The target is a UPF0033 domain-containing protein from Pseudoalteromonadaceae: MLTVDLRGYKCPQQFIQFKLGLNKAISAQQAVTFTFNAAEATDDMQRFLEKHHYHFKIDLELGVLTVEPIRV

The starting binder is an antibody Fv: VH: QVQLVQSGAEVKKPGASVKVSCKASGYPFTSGAINWVRQAPGQGLEWMGWINPNSGSTNYAQKVQGRVTMTADTSTSTAYMDLRSLRSDDTAVYYCARRSFDYDNPTFYGFDVWGQGTTVTVSS VL: DIVMTQTPLSLSVTPGQPASISCKSSQSLLFGSHSDNLYWYLQKPGQPPQLLIYENNKRASGVPDRFSGSGSGTDFTLKISRVEAEDVGIYYCMQNLQGRKTFGQGTKVEIK

Predicted complex (target, then binder):
């Protein structure tokens, strides 16, 4: 299971690291879990995932975003 | 073993404040959120709010918004719930409860560990 | 806030018989196509609540398989296939769609 910690980054670097982690997950054909600071804006990540038809779950209380692997 | 241990019972007068502590052990304190739930005598469960100990972020139930402050001290693995301007209808058992994510088997749990409860009695 | 309505509020059951508890939400608990924002708790007499069912239909650790959760959207059900004496207590559903949790009123289950 791939895990990526985004808490050390601020916008716009956080979104860059999100995309890098997502690309790593695609290459490995694995689900990925992102950890972020609770209550921080996640709108850019959610919009990106929705636009590209990813299946994901986000929990703002726990600061966790899970993304299922993309089917090739 | 994972546990939450709460501070002892409190008796307060109307208008006073109470601060309940919730000490966590057996897990990484910042890996989950602490929720506070109260139960008035003979009544159901009422969610009061949560704190994420890692970020300090909070969210409070509307009924107690403005009267409650939830804090966490990561150095002691202890969460606190401070309720001010107490009224007789604040008489209840106050629980803390952990909510967590399992990274090994990606799972968003409900309240999987509960404190023993703290009785707060507000009477004149 | 989302209102959670449980029925019945009280249930008296002969040991070994099935029981069913309904929980209805004032708005849909779906996120996308998933209805996993519902949780069930049991509070035995004199004890703190304990997690029974998470994510609508998954049993917490140590929960016997006679307990099952089901439902989607606004309508959810907890079933106990054969009620035992240790199942006595008050059952609560809880929603967590947007992080602001609300409980149902509770259903008291007792042995007849």
């Amino acid at each position: 299971m791939l895990t990526v910690d985004l808490r050390g980054y601020k916008c716009p670097q956080q979104f860059i690291q999100f995309k890098l982690g997502l690309n790593k997950a695609i290459s490995a054909q694995q689900a990925v879990t992102f950890t972020f600071n609770a209550a921080e804006a996640t709108d850019d990540m959610q919009r990106f995932l929705e636009k590209h038809h990813y299946h994901f779950k986000i929990d703002l209380e726990l600061g966790v975003l899970t993304v299922e692997p993309i089917r090739v | 073993q994972v546990q939450l241990v709460q501070s002892g019972a409190e008796v307060k007068k109307p208008g006073a404040s109470v601060k309940v502590s919730c000490k966590a052990s057996g897990y990484p304190f910042t890996s989950g959120a602490i929720n506070w739930v109260r139960q008035a005598p003979g009544q159901g469960l009422e969610w009061m709010g949560w704190i994420n100990p890692n970020s300090g972020s909070t969210n409070y139930a509307q009924k107690v918004q403005g009267r409650v402050t939830m804090t966490a001290d990561t150095s002691t693995s202890t969460a606190y719930m401070d309720l001010r301007s107490l009224r007789s209808d604040d008489t209840a058992v106050y629980y803390c409860a952990r909510r967590s994510f399992d990274y090994d088997n990606p799972t968003f749990y409900g309240f999987d560990v509960w404190g023993q409860g703290t009785t707060v009695t507000v009477s004149s | 806030d989302i209102v959670m309505t449980q029925t019945p509020l009280s249930l008296s059951v002969t040991p070994g018989q099935p029981a069913s508890i309904s929980c209805k939400s004032s708005q849909s608990l779906l996120f996308g196509s998933h209805s996993d924002n519902l949780y069930w708790y049991l509070q035995k007499p004199g004890q703190p609540p304990q997690l029974l069912i998470y994510e609508n239909n998954k049993r917490a650790s140590g929960v016997p398989d006679r307990f099952s959760g089901s439902g989607s959207g606004t309508d959810f059900t907890l079933k106990i296939s054969r009620v035992e004496a240790e199942d006595v207590g008050i059952y609560y559903c809880m929603q967590n769609l947007q992080g602001r949790k609300t409980f149902g009123q509770g259903t008291k289950v007792e042995i007849k």

The site is a stretch of strand and adjoining loops, with residues numbered sequentially along each chain. The target's loop residue Glu61 is surrounded by heavy-chain Ala33, Asn35, Trp50 and Arg99 and light-chain Lys101. CDR-H3 lays aromatic rings over the target's strand residues Thr3, Thr33, Val64 and Thr66, while light-chain Asp36 and Glu55 pair with target Lys57. All structures and binding outcomes here come from computational prediction, and none has been measured.

The first candidate is heavy-chain p.Trp50Arg, and predicted affinity falls sharply. In CDR-H2, Trp50 rests against target Glu61. An arginine might seem a natural partner for that glutamate, but the variant has no reliable binding pose. The broad, rigid indole probably provides a wall that a flexible cation cannot.

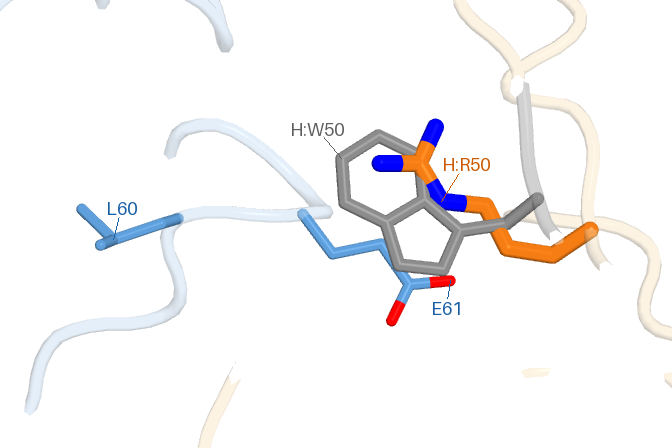
Heavy-chain p.Trp50Arg near target Leu60 and Glu61, with the old side chain gray, the new one orange and target residues blue. The close-ups each come from a single predicted structure, whose polar contacts are dashed; the discussion ignores those that don't recur across predictions.

Heavy-chain p.Asn35Phe/p.Pro106Val underperforms the starting design in silico by a wide margin. Asn35 in CDR-H1 hydrogen-bonds to target Glu61, and Pro106 in CDR-H3 lies against target Met1. Phenylalanine cannot donate that bond, and valine lifts proline's restraint on the loop. Either could explain why no convincing complex emerges.

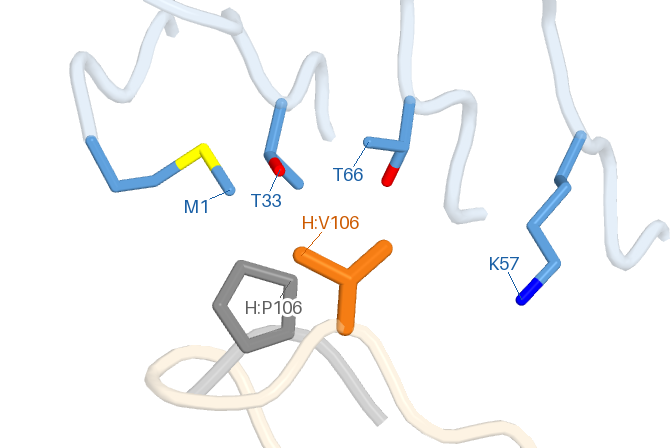
Heavy-chain p.Pro106Val with target Met1, Thr33, Lys57 and Thr66.

With heavy-chain p.Phe101Lys, predicted affinity drops steeply. This CDR-H3 ring covers target Thr33, Val64 and Thr66, an uncharged patch rich in methyl groups. Lysine would bring a charge to a surface with little to compensate it, a plausible reason why the variant cannot be placed with confidence.

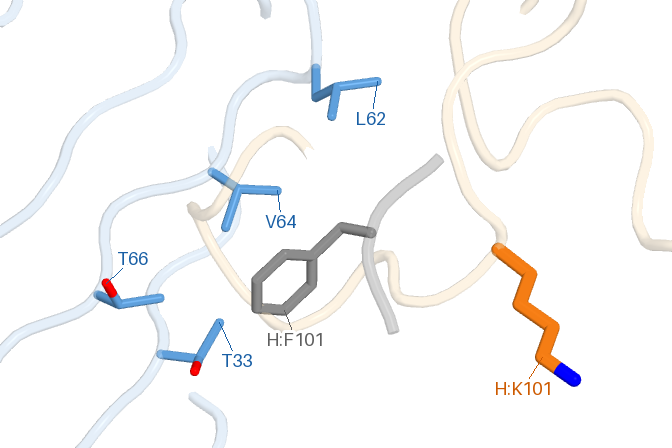
Heavy-chain p.Phe101Lys, laid onto the earlier design's pose, with target Thr33, Leu62, Val64 and Thr66.

Heavy-chain p.Arg99Tyr/p.Phe108Asn does far worse in silico than the running best. Both positions are in CDR-H3: Arg99 forms salt bridges with target Asp59 and Glu61, and Phe108 spreads across target Lys57, Asp59, Val64 and Thr66. The pair removes a charge and a large nonpolar surface at once. The resulting pose is uncertain, and this candidate cannot separate the two effects.

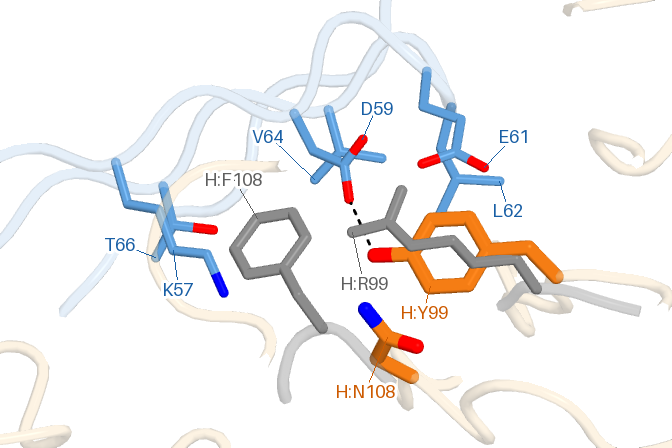
Heavy-chain p.Arg99Tyr/p.Phe108Asn with target Lys57, Asp59, Glu61, Val64 and Thr66.

Predicted affinity falls with heavy-chain p.Phe108Lys. The lysine reaches target Leu62 and Val64, but its charge sits close to that of target Lys57, where the ring used to lie. The pose shifts: CDR-H2 trades target Ala38 for Leu60 and Ala39, and heavy-chain Phe101 leaves target Thr33. Repulsion and the loss of a flat packing surface probably both contribute.

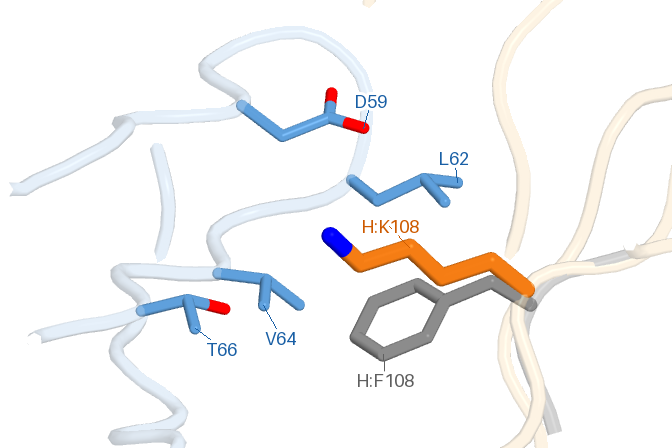
Heavy-chain p.Phe108Lys, with the old binder laid onto the new pose, near target Asp59, Leu62, Val64 and Thr66.

The next candidate, heavy-chain p.Tyr103Val, brings a large fall in predicted affinity. Tyr103 extends from CDR-H3 onto target Thr3 and Thr33, and with valine there is no dependable pose. A short, branched side chain presumably cannot span those threonines as the ring does.

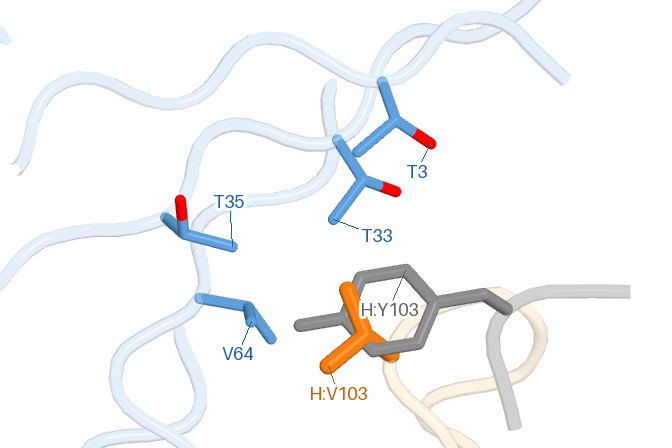
Heavy-chain p.Tyr103Val with target Thr3, Thr33, Thr35 and Val64.

Heavy-chain p.Ser57Ala underperforms in silico. The CDR-H2 serine touches target Ala38, whereas alanine keeps no consistent contact. Heavy-chain Asn52 also loses Ala38, and heavy-chain Phe101 and Phe108 both lose target Thr66. The hydroxyl may help seat the loop, with its removal felt across the interface.

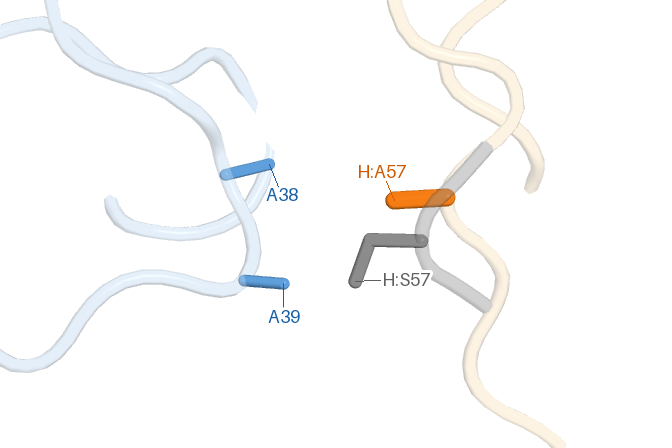
Heavy-chain p.Ser57Ala beside target Ala38 and Ala39.

With heavy-chain p.Ala33Thr, predicted affinity rises. Alanine at this CDR-H1 position merely leans on target Glu61; threonine keeps that contact and adds a hydrogen bond. A partly enclosed carboxylate needs donors in place of water, and threonine seems to supply one with little added bulk. This becomes the running best, and the following candidates carry Thr33.

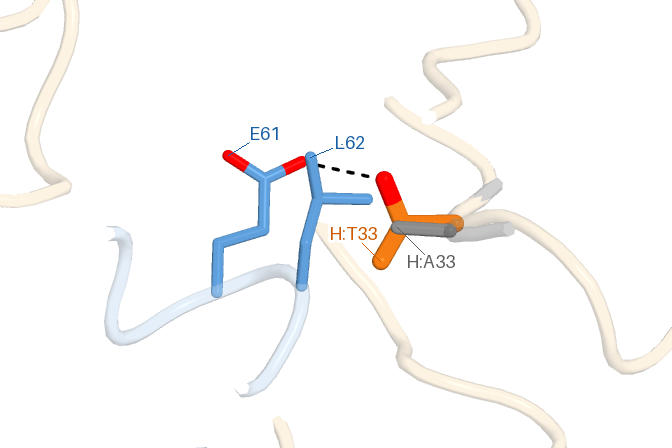
Heavy-chain p.Ala33Thr with target Glu61 and Leu62.

Combining heavy-chain p.Gly32Tyr with light-chain p.Phe31Ile lowers predicted affinity greatly. Gly32 in CDR-H1 only grazes target Leu62, while Phe31 in CDR-L1 lies on target Phe56 and Ile58. The variant has no trustworthy pose. Tyrosine may crowd the heavy-chain loop, or isoleucine may cover the hydrophobic pair poorly, but neither is tested alone.

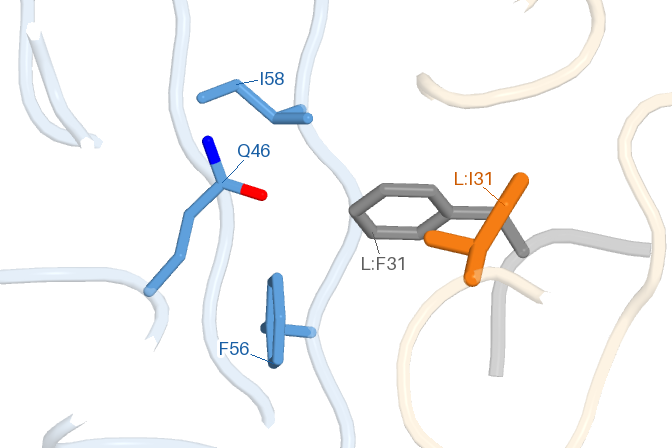
Light-chain p.Phe31Ile with target Gln46, Phe56 and Ile58.

Light-chain p.His34Ser leaves predicted affinity about the same. In the running best, this CDR-L1 histidine rests on target Phe56 and hydrogen-bonds to its backbone. Serine gives up both contacts and just brushes target Lys57, suggesting that they contribute little overall. Histidine stays.

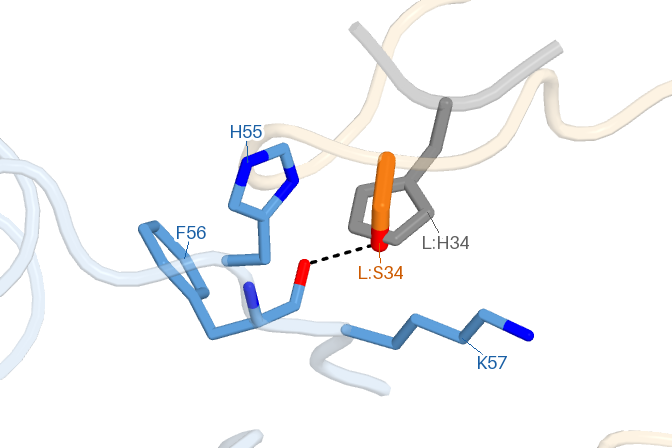
Light-chain p.His34Ser near target His55, Phe56 and Lys57.

Light-chain p.Ser33Leu/p.Asn96Lys performs on a par with the running best in silico. In CDR-L1, a faint contact with target His55 disappears. In CDR-L3, where asparagine hardly reaches target Asp59 and Glu61, lysine forms a salt bridge with Asp59. The cost of desolvating the charges may offset their attraction, or the two mutations may cancel. Neither is kept.

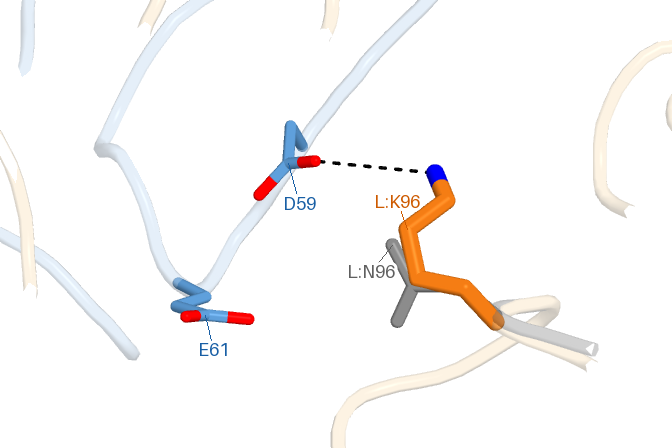
Light-chain p.Asn96Lys with target Asp59 and Glu61.

For heavy-chain p.Trp50Thr with light-chain p.Asp36Gln, predicted affinity falls a long way. Threonine still touches target Glu61, but heavy-chain Asn35 loses its hydrogen bond to that residue and heavy-chain Arg99 no longer packs against it. In CDR-L1, glutamine forfeits the salt bridge to target Lys57. New contacts between light-chain Ser33 and target Phe56 do not make up the difference. The result fits a need for the indole, although the lost charge pair could matter as much.

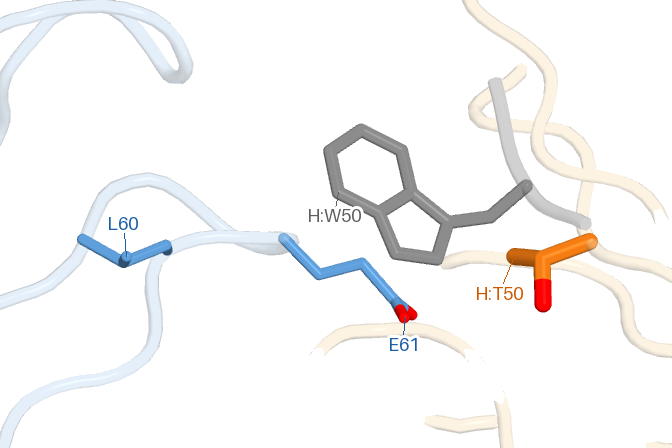
Heavy-chain p.Trp50Thr with target Leu60 and Glu61.

Light-chain p.Tyr39Phe/p.Asn96Tyr makes no clear difference to predicted affinity. Position 39 in CDR-L1 has no lasting target contact with either ring. Tyr96 improves on asparagine's marginal contact by hydrogen-bonding to the backbone of target Glu61, and light-chain Gln98 gains bonds to the backbone of target Ile58 and Leu60. These may simply replace bonds to water, and the running best stands.

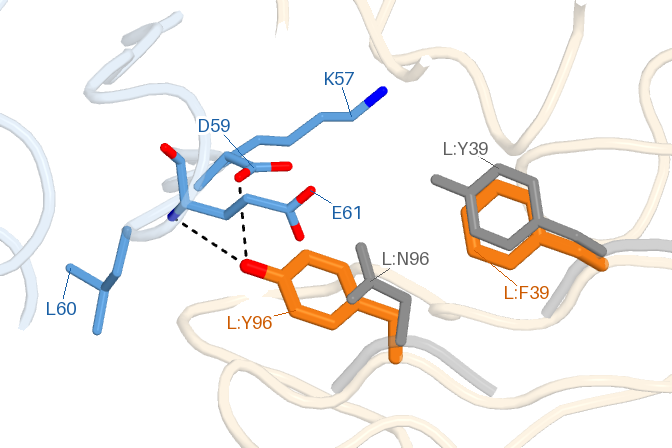
Light-chain p.Tyr39Phe/p.Asn96Tyr with target Lys57, Asp59, Leu60 and Glu61.

Heavy-chain p.Tyr103Trp underperforms the running best in silico. The indole retains tyrosine's contacts with target Thr3 and Thr33 and adds Thr35, so the contacts do not explain the decline. Taken with the valine result, it suggests that this position depends on tyrosine's particular shape or its hydroxyl.

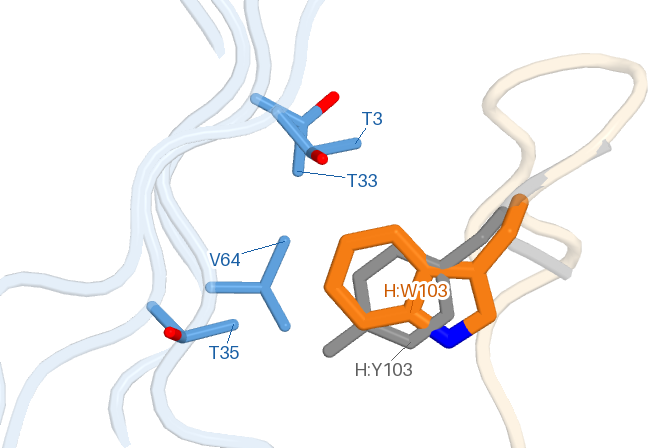
Heavy-chain p.Tyr103Trp with target Thr3, Thr33, Thr35 and Val64.

Heavy-chain p.Arg99Tyr/p.Tyr109Leu outperforms the running best in silico. Arginine's salt bridges to target Asp59 and Glu61 are gone, but tyrosine hydrogen-bonds to Asp59 and lies against Asp59, Glu61 and Leu62. Heavy-chain Trp50 gains a hydrogen bond to Glu61, and heavy-chain Phe108 exchanges target Thr66 for Leu62. Position 109, also in CDR-H3, makes no stable target contact before or after, though it could influence loop shape, so the credit cannot be divided. Both mutations enter the running best. Since Tyr99 is acceptable here, the earlier loss with p.Arg99Tyr/p.Phe108Asn more likely reflects Asn108, although the backgrounds differ.

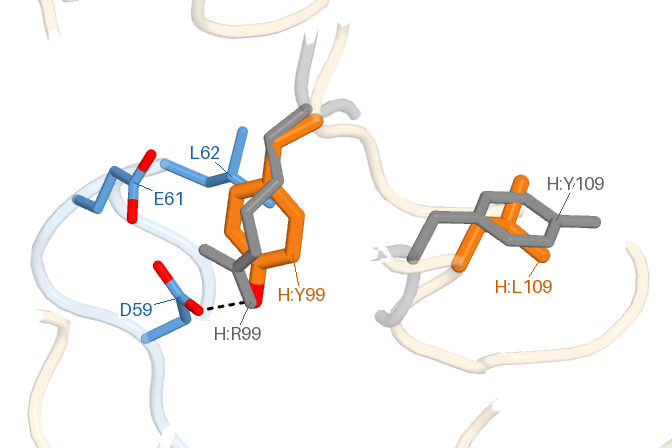
Heavy-chain p.Arg99Tyr/p.Tyr109Leu with target Asp59, Glu61 and Leu62.

With heavy-chain p.Asn54Tyr, predicted affinity is essentially unchanged. The CDR-H2 asparagine scarcely reaches target Arg7, and tyrosine settles against it, as aromatic rings often do with arginine. Meanwhile light-chain His34 loses a hydrogen bond to target His55. The added contact at the rim appears to be worth little, and it is not carried forward.

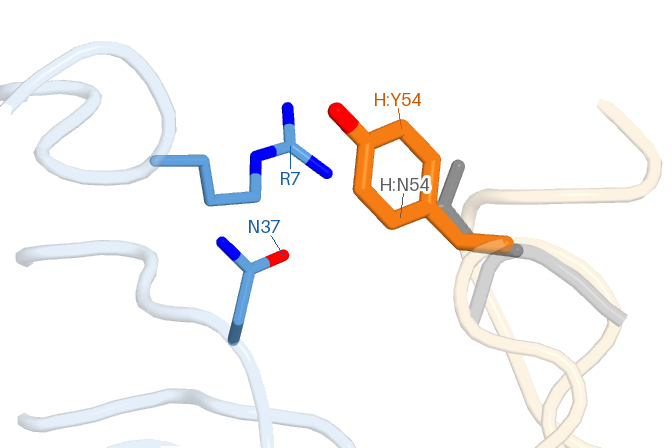
Heavy-chain p.Asn54Tyr with target Arg7 and Asn37.

Heavy-chain p.Ser100Gly lowers predicted affinity. Both residues make only glancing contact with target Leu62, so the effect is probably indirect: glycine may loosen CDR-H3 between Tyr99 and Phe101. Elsewhere, light-chain Lys58 comes close to the like charge of target Lys57, and light-chain His34 loses its bond to target His55.

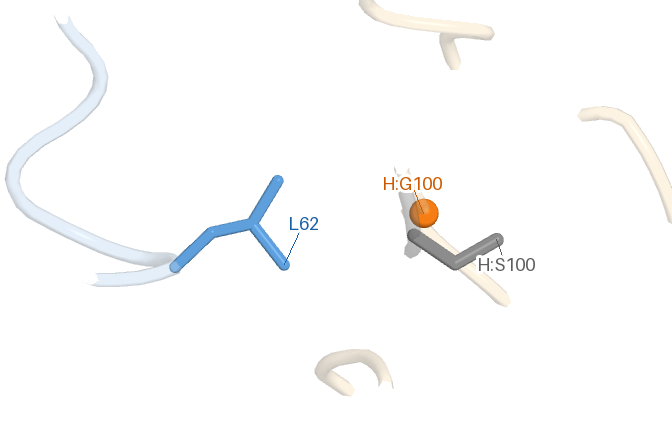
Heavy-chain p.Ser100Gly near target Leu62.

Heavy-chain p.Ser31Ala roughly matches the running best in silico. Serine and alanine at this CDR-H1 position both sit at the very edge of contact with target Leu62, so the hydroxyl seems to do little. Serine is retained.

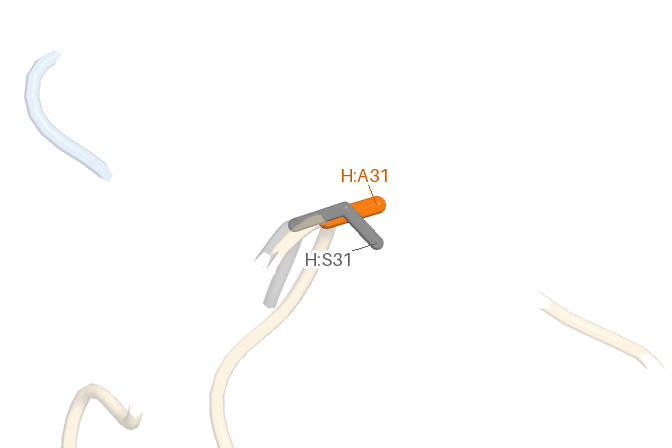
Heavy-chain p.Ser31Ala, with no target residue close enough to be drawn.

The best design overall carries heavy-chain p.Ala33Thr/p.Arg99Tyr/p.Tyr109Leu and the original light chain. It far outperforms the starting design in silico, and its interface is predicted with confidence.

Its sequence is: VH: QVQLVQSGAEVKKPGASVKVSCKASGYPFTSGTINWVRQAPGQGLEWMGWINPNSGSTNYAQKVQGRVTMTADTSTSTAYMDLRSLRSDDTAVYYCARYSFDYDNPTFLGFDVWGQGTTVTVSS VL: DIVMTQTPLSLSVTPGQPASISCKSSQSLLFGSHSDNLYWYLQKPGQPPQLLIYENNKRASGVPDRFSGSGSGTDFTLKISRVEAEDVGIYYCMQNLQGRKTFGQGTKVEIK

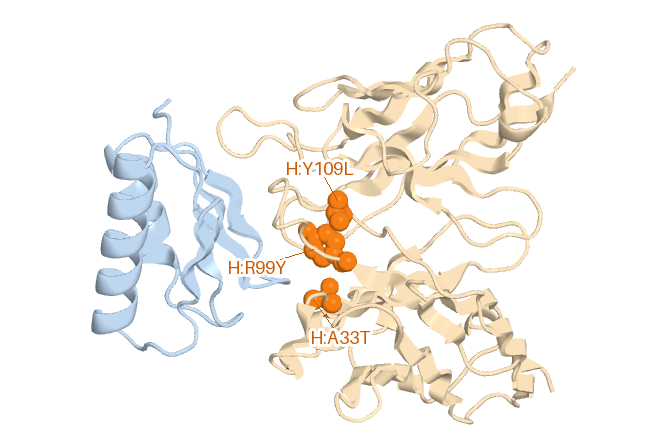
The whole final complex, with the target pale blue, the binder pale orange and side chains that differ from the start as orange spheres.

The predictions favor a binder that encloses target Glu61 with hydrogen-bond donors and aromatic walls. Heavy-chain Thr33, Asn35 and Trp50 bond to it, heavy-chain Asn52 holds its backbone, and light-chain Lys101 supplies a countercharge. Heavy-chain Tyr99 packs alongside and bonds to target Asp59, so these acids need not be met with as many cations as possible.

Over the target's strands, the predictions favor aromatic side chains: heavy-chain Phe101 on Thr33, Val64 and Thr66, Tyr103 on Thr33 and Thr35, and Phe108 between Lys57 and Val64. The best design also keeps light-chain Phe31 on target Phe56 and Ile58, and the acidic light-chain Asp36 and Glu55 beside target Lys57, though none of these is tested alone.

The changes to avoid are positive charges in place of heavy-chain Trp50, Phe101 or Phe108, valine or tryptophan in place of heavy-chain Tyr103, and trimming heavy-chain Ser57 or Ser100. Extra contacts from heavy-chain position 54 or light-chain position 96 bring no clear predicted gain. The one mutation that raises predicted affinity by itself puts a small donor right beside target Glu61.